User: A histidine sits beside a largely hydrophobic patch on my target, the tail fibers protein. What does a minibinder need to fit there?

Target sequence: MILTEQETIRLREKVKTILSVGFHEVLFEKADGSIRRMTCTRDLDLLPYKEIQAPGPEAHKEPVSYIRVFDTKLNEWRSFCFNKLISVNGLQTETLLVL

Starting binder: SEEEKRERERDVKRLIALVKDFKALRDFAKDMGKRWKKALKRAKASGESKEIIKFIGDNTAMFTLVFAAAKEKVKEEEARNQ

This is the structural model for those sequences.
């Protein structure tokens, strides 16, 4: 999906807010074109203890084009690009943009 | 607070005018409303700051309103298909 910078910023804020509470299913396209379905969270209450203690560290000012999320099935941090996002909990990116 | 409620109602009305799949929106907002309501109870019980409680409450109110609006749209669509 092609996004302007402002659309990307808006989508990032919406997705960050949504993922901050609970577990979520995210569907996105990987760089190789394959579709990934991932269960993830950014809810601090759901992270393993060591992830709370260890940074996230200065939360390195990430480019707005992607977001880091904790994959709860693999127990690892993963990321995806917003222009490759398909849906969050079955709600498509186009709808997320207008939330 | 009354201004915030009216703004939220306007935002939801705009959202409804732009959305194509009201069943997906309804199910999403129902689930999010449940999650955010639970978070609100937890934040109040743990004595979080007034600012944090307001942030969580605002999100709870928004998803609750989105759910109600989307549910009405699904009901209208189903009646029209009969």
């Amino acid at each position: 999906m092609i996004l302007t910078e402002q659309e990307t910023i808006r989508l990032r804020e919406k997705v960050k807010t949504i993922l901050s509470v609970g577990f979520h299913e995210v569907l996105f396209e990987k760089a190789d074109g394959s579709i990934r379905r991932m269960t993830c969270t950014r809810d601090l209450d759901l992270l393993p203890y060591k992830e709370i203690q260890a940074p996230g560290p200065e939360a390195h000012k990430e480019p707005v084009s992607y977001i880091r999320v904790f994959d709860t099935k693999l127990n690892e941090w993963r990321s995806f690009c917003f222009n490759k996002l398909i849906s969050v909990n079955g709600l498509q990116t186009e709808t997320l943009l207008v939330l | 607070s009354e201004e915030e409620k009216r703004e939220r109602e306007r935002d939801v009305k705009r959202l409804i005018a732009l959305v194509k799949d009201f069943k997906a929106l309804r199910d999403f907002a129902k689930d999010m409303g449940k999650r955010w309501k639970k978070a609100l109870k937890r934040a109040k019980a743990s004595g979080e700051s007034k600012e944090i409680i307001k942030f969580i409450g605002d999100n709870t109110a928004m998803f609750t309103l989105v759910f109600a609006a989307a549910k009405e749209k699904v009901k209208e669509e189903e009646a029209r298909n009969q």

Reply: Every structure and effect here comes from a computed prediction of the interface, and none is measured. That histidine, target His24, lies on a strand, against Met32 and Arg35 of the binder's second helix. The same helix lays Leu25, Phe28, Trp36 and Ala39 across the neighboring patch, while Leu15 and Leu18 of the first helix meet the target's C-terminal end. This design is the current lead until a variant improves on it.

User: Rate F28S: helps, hurts, or neutral?

Reply: It hurts badly, by prediction. Binder Phe28 rests against target Ile18, Asn89 and Leu91, and with serine there is no reliable bound arrangement. A small polar side chain probably leaves this mostly greasy surface uncovered.

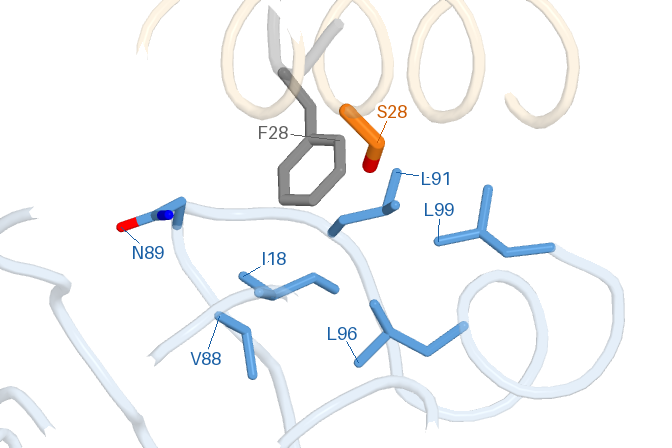
F28S overlaid on the earlier pose, with the old side chain gray, the new one orange, and target residues including Ile18, Asn89 and Leu91 blue. The close-ups each come from a single predicted structure, whose polar contacts are dashed; only those that persist from model to model count as bonds in the text.

User: Could F28G weaken the interaction with the target?

Reply: Yes, it is expected to weaken it greatly. Glycine removes the side chain altogether, and the binder again lacks a dependable placement. Glycine may also loosen the helix, but losing the ring is what both substitutions share.

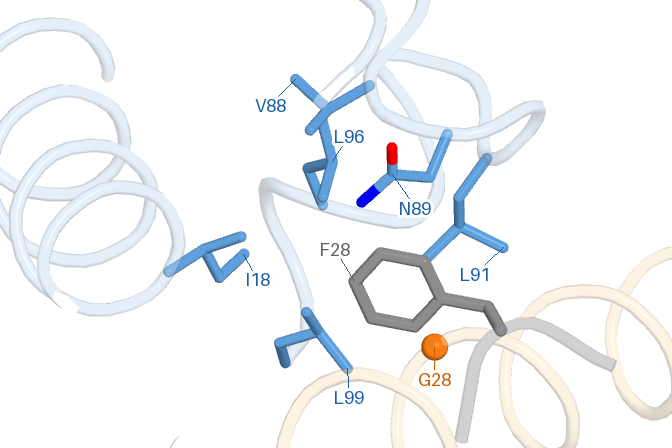
F28G overlaid on the earlier pose, near target Ile18, Asn89 and Leu91.

User: Is binding better after L15V, or not?

Reply: No, it is predicted to be far worse. Binder Leu15 nestles against target Val98 and Leu99, whereas the valine variant yields no convincing complex. Valine is also hydrophobic, but may be too short to reach them.

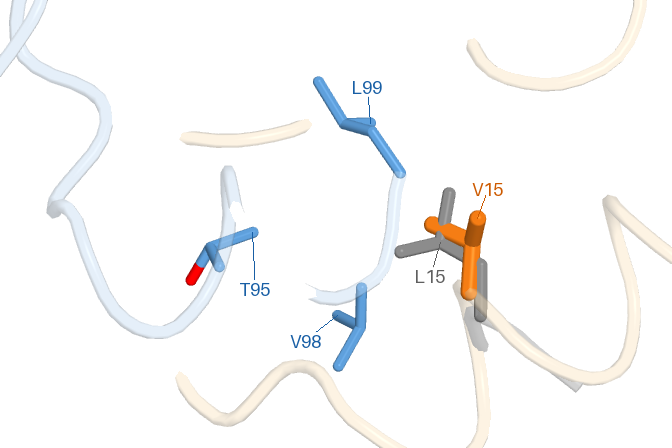
L15V overlaid on the earlier pose, near target Thr95, Val98 and Leu99.

User: Assess whether the L15Y variant is likely to gain or lose affinity.

Reply: It is likely to lose a great deal, as modelled. Tyrosine replaces the same leucine, and how the binder docks becomes uncertain. With both a smaller and a larger residue faring poorly, the spot beside target Val98 and Leu99 seems to suit leucine's shape.

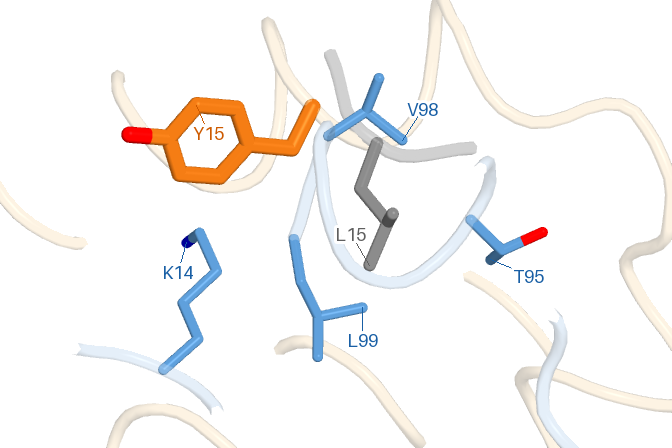
L15Y with target Lys14, Thr95, Val98 and Leu99.

User: Does M62Y help, hurt, or make no difference?

Reply: It is predicted to help. Binder Met62, on the third helix, has no lasting contact with the target, while tyrosine just grazes target Leu99. The ring may extend the hydrophobic face, though so light a touch hardly explains the gain. M62Y enters the current lead.

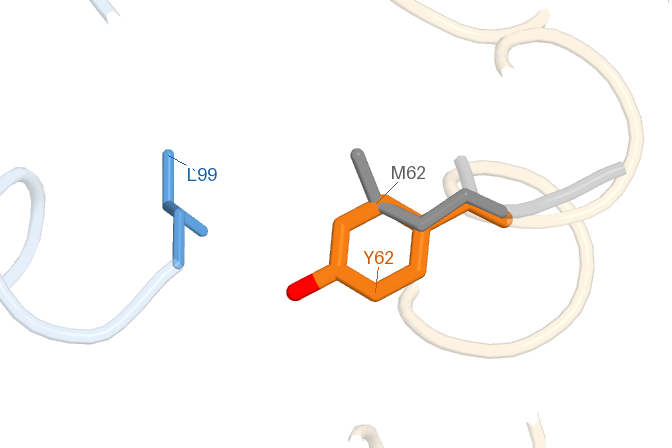
M62Y with target Leu99.

User: Could D31H+R35Q+W36N weaken the interaction?

Reply: Yes, severely, according to the prediction. In the current lead, Asp31 brushes target Asn89, Arg35 lies against target His24 and hydrogen-bonds to the backbone of target Phe23, and Trp36 covers target Thr17 and Val21. The variant has no trustworthy docked position, and this trial cannot divide the blame among its substitutions.

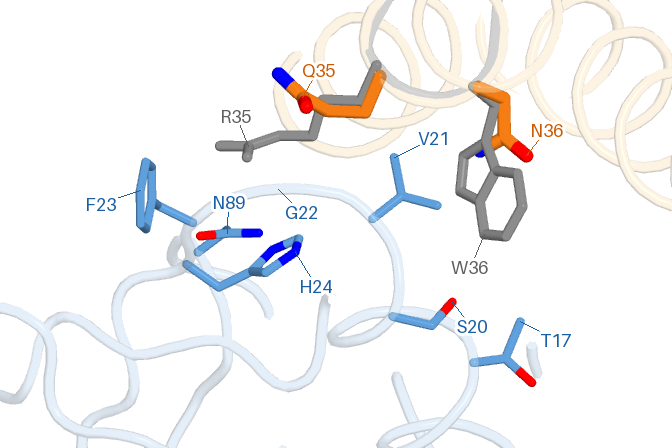
R35Q+W36N overlaid on the earlier pose, near target Thr17, Val21, Phe23 and His24.

User: Is binding better after R35Y alone?

Reply: No, computed binding is much worse. With tyrosine, the binder finds no clear seat on the target. A ring could in principle lie against target His24, but probably cannot reproduce arginine's hydrogen bond to the Phe23 backbone next door.

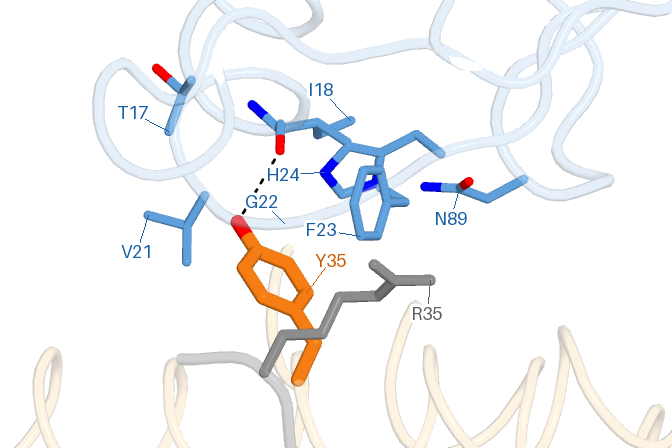
R35Y with target Val21, Gly22, Phe23 and His24.

User: Is the R35M variant likely to gain or lose affinity?

Reply: It is expected to lose heavily, and its placement is unresolved. Methionine is long and flexible like arginine, but its side chain has neither a charge nor a hydrogen-bond donor. That suggests arginine's polar tip matters beside target Phe23 and His24.

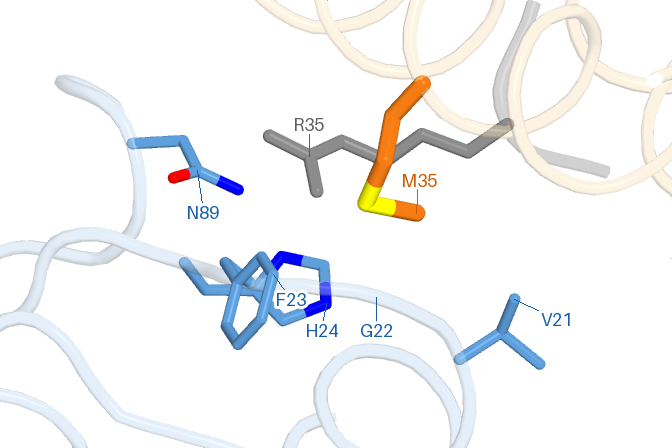
R35M with target Val21, Gly22, Phe23 and His24.

User: Rate S46R: helps, hurts, or neutral?

Reply: It helps, as modelled. Binder Ser46, far along the second helix, makes no persistent target contact, whereas arginine forms a salt bridge with target Asp45. A long, positive side chain apparently reaches an acid that serine cannot. The current lead now carries M62Y+S46R.

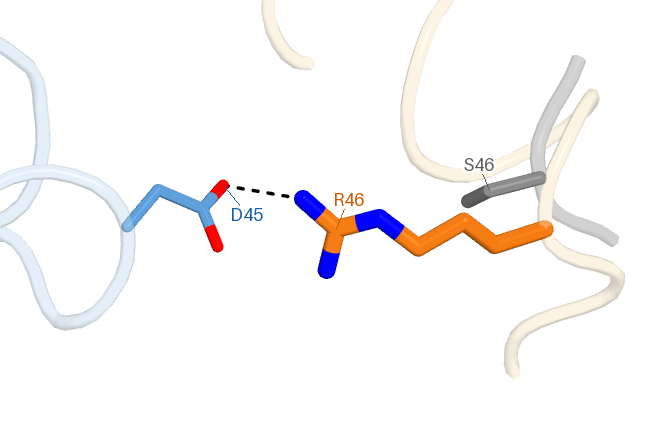
S46R with target Asp45.

User: Could A24L weaken the interaction?

Reply: Unlikely; predicted binding stays similar. Binder Ala24, on the second helix, skims target loop residues Gly90 and Leu91, and leucine presses more fully on Leu91. Binder Met32 also gains target Ile18, and binder Arg35 gains packing and a backbone hydrogen bond at target Val21. However, binder Leu25 loses target Leu91, and binder Phe28 loses the contacts it has in the current lead with target Val88 and Leu99. The changes seem to cancel, and Ala24 stays.

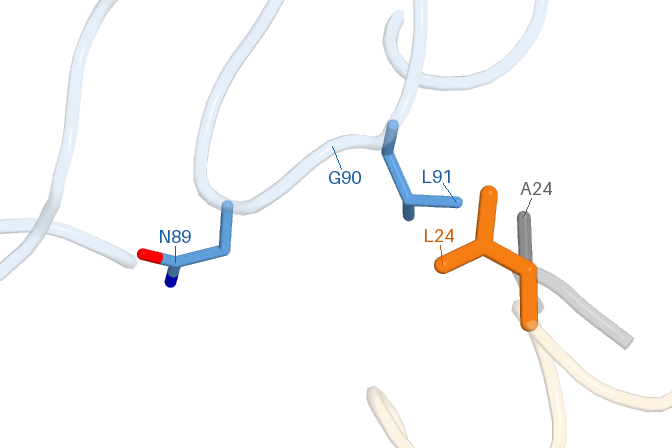
A24L with target Asn89, Gly90 and Leu91.

User: Is binding better after M32L+W36F+I56L, or not?

Reply: Better, yes, in the prediction. Binder position 32 trades target His24 for Ile18, a natural hydrophobic partner for leucine. Phenylalanine at 36 covers target Thr17 and Val21 as tryptophan does. On the third helix, Leu56 lightly meets target Val21, where isoleucine has no regular contact.

Nearby, binder Arg35 gains target Val21 as binder Ala39 loses it, and binder Phe55 settles on target Thr17. The group may fit the target helix more snugly, but no single substitution can take the credit. All three join the current lead.

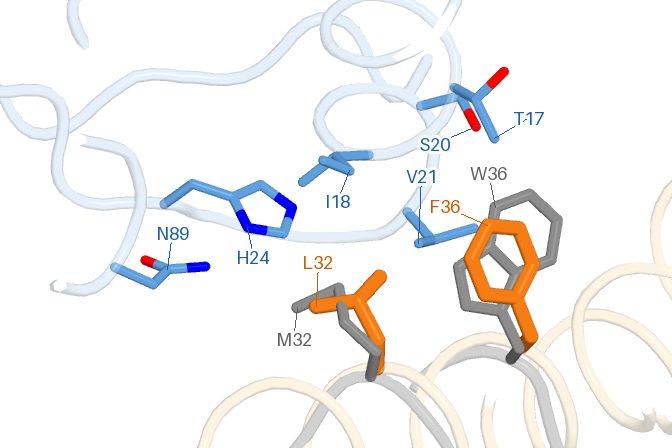
M32L+W36F with target Thr17, Ile18, Val21 and His24.

User: Assess whether L32Y+R35F+F36I is likely to gain or lose affinity.

Reply: A large loss is predicted. These binder positions together cover target Thr17, Ile18, Val21 and His24, and no credible complex emerges once they change. Removing Arg35 could be enough, given the earlier trials, so the effects of the other substitutions remain unknown.

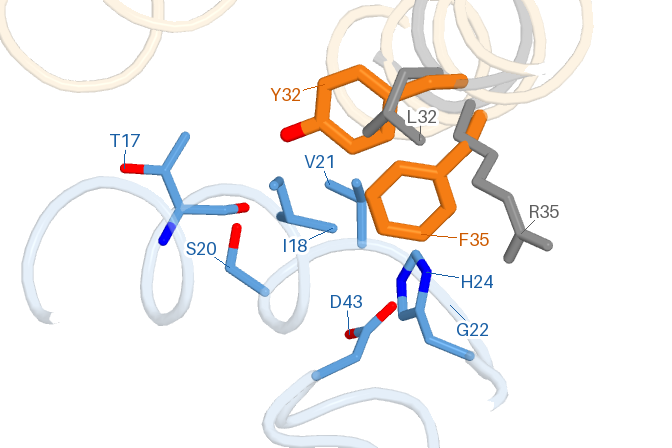
L32Y+R35F overlaid on the earlier pose, near target Thr17, Ile18, Val21 and His24.

User: How does L32W+R35H+L56H rate: helpful, harmful, or neutral?

Reply: Very harmful, by prediction. Binder Leu32 against target Ile18 becomes much bulkier, Arg35 at the target backbone becomes shorter, and Leu56 near target Val21 becomes more polar. The binder can no longer be placed with confidence. Crowding may contribute, but arginine's removal again clouds the reading.

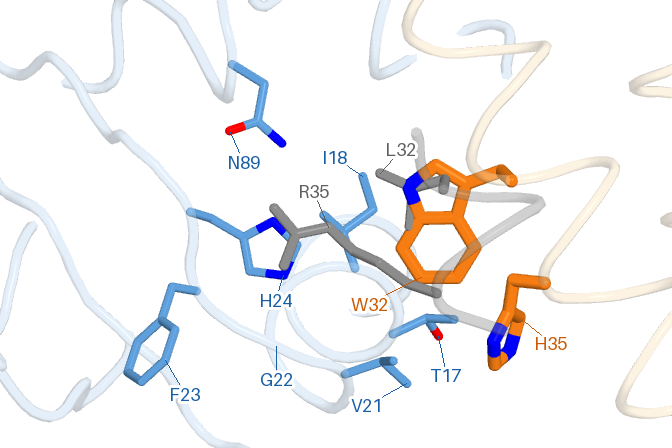
L32W+R35H with target Ile18, Val21, Phe23 and His24.

User: Could R42K weaken the interaction?

Reply: Unlikely; it is expected to stay about the same. In the current lead, Arg42 on the second helix also forms a salt bridge with target Asp45. Lysine preserves it, which suggests either positive group serves. Binder Leu25 slips off target Leu91 at no evident cost, and the current lead keeps Arg42.

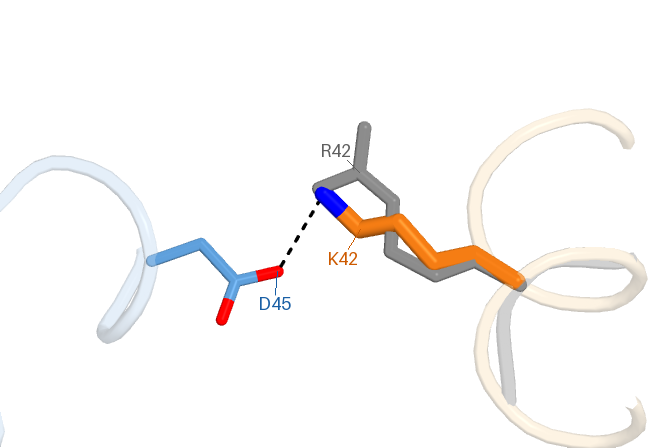
R42K with target Asp45.

User: Is binding better after F36H, or not?

Reply: No, modelled binding is worse. Binder Phe36 spans target Thr17 and Val21, while histidine holds only Val21. Elsewhere, binder Arg35 and Tyr62 lose their packing on target Val21 and Leu99, respectively, although binder Leu32 and Ala39 pick up target His24 and Val21. The smaller, more polar ring probably covers this surface less well, and Phe36 stays.

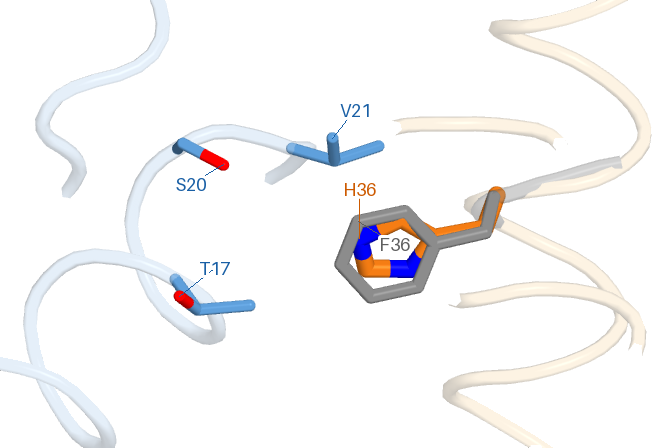
F36H with target Thr17, Ser20 and Val21.

User: Is the R46K variant likely to gain or lose affinity?

Reply: Likely neither; predicted affinity holds. Lysine pairs with target Asp45 just as arginine does. Since serine fares worse here, reach and positive charge appear to be what count. The current lead retains Arg46.

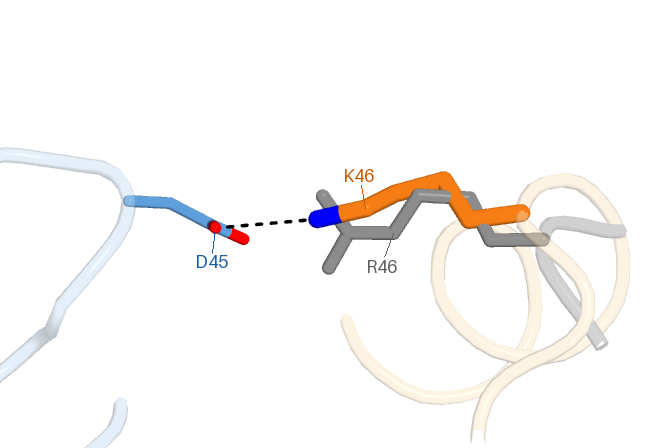
R46K with target Asp45.

User: Rate A45K: helps, hurts, or neutral?

Reply: Neutral, as computed. Neither alanine nor lysine at binder position 45, on the second helix, keeps in contact with the target. An added positive charge seems to help only where it meets a partner, and the substitution is not carried forward.

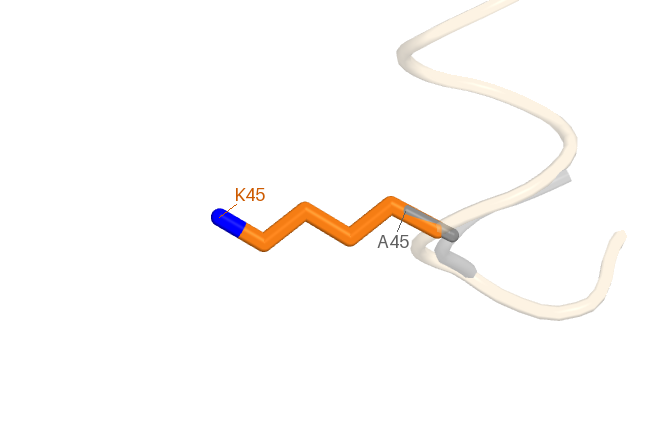
A45K, with no target residue close enough to draw.

User: Which design ranks best overall?

Reply: The one carrying M32L+W36F+S46R+I56L+M62Y. It ranks far above the start, with a confidently predicted interface, though whether it really binds is unknown.

Final sequence: SEEEKRERERDVKRLIALVKDFKALRDFAKDLGKRFKKALKRAKARGESKEIIKFLGDNTAYFTLVFAAAKEKVKEEEARNQ

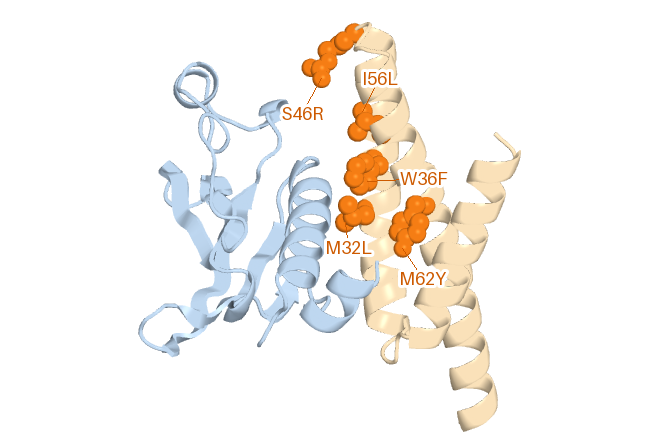
The whole final complex, with the target pale blue, the binder pale orange, and side chains that differ from the start as orange spheres.

User: What does this target want from a binder?

Reply: The predictions favor a closely fitted hydrophobic face. At its center, binder Phe28 lies among target Ile18, Val88, Asn89, Leu91, Leu96 and Leu99. Binder Leu15, Leu18 and Tyr62 cover the target's Val98 and Leu99, and binder Leu25 meets target Leu91. Along the target's Thr17, Ile18 and Val21, the favored set is binder Leu32, Phe36 and Leu56 taken together, with Phe55 alongside.

They also favor specific polar partners. Binder position 35 does best as arginine, which lies against target His24 and hydrogen-bonds to the backbone of target Phe23. Binder positions 42 and 46 suit long, positive side chains facing target Asp45, and lysine does about as well as arginine at either one.

The changes predicted to cost most are shrinking binder Phe28, swapping Leu15 for a shorter or bulkier residue, and replacing Arg35. A polar ring at binder position 36 is a milder setback, but is also best avoided.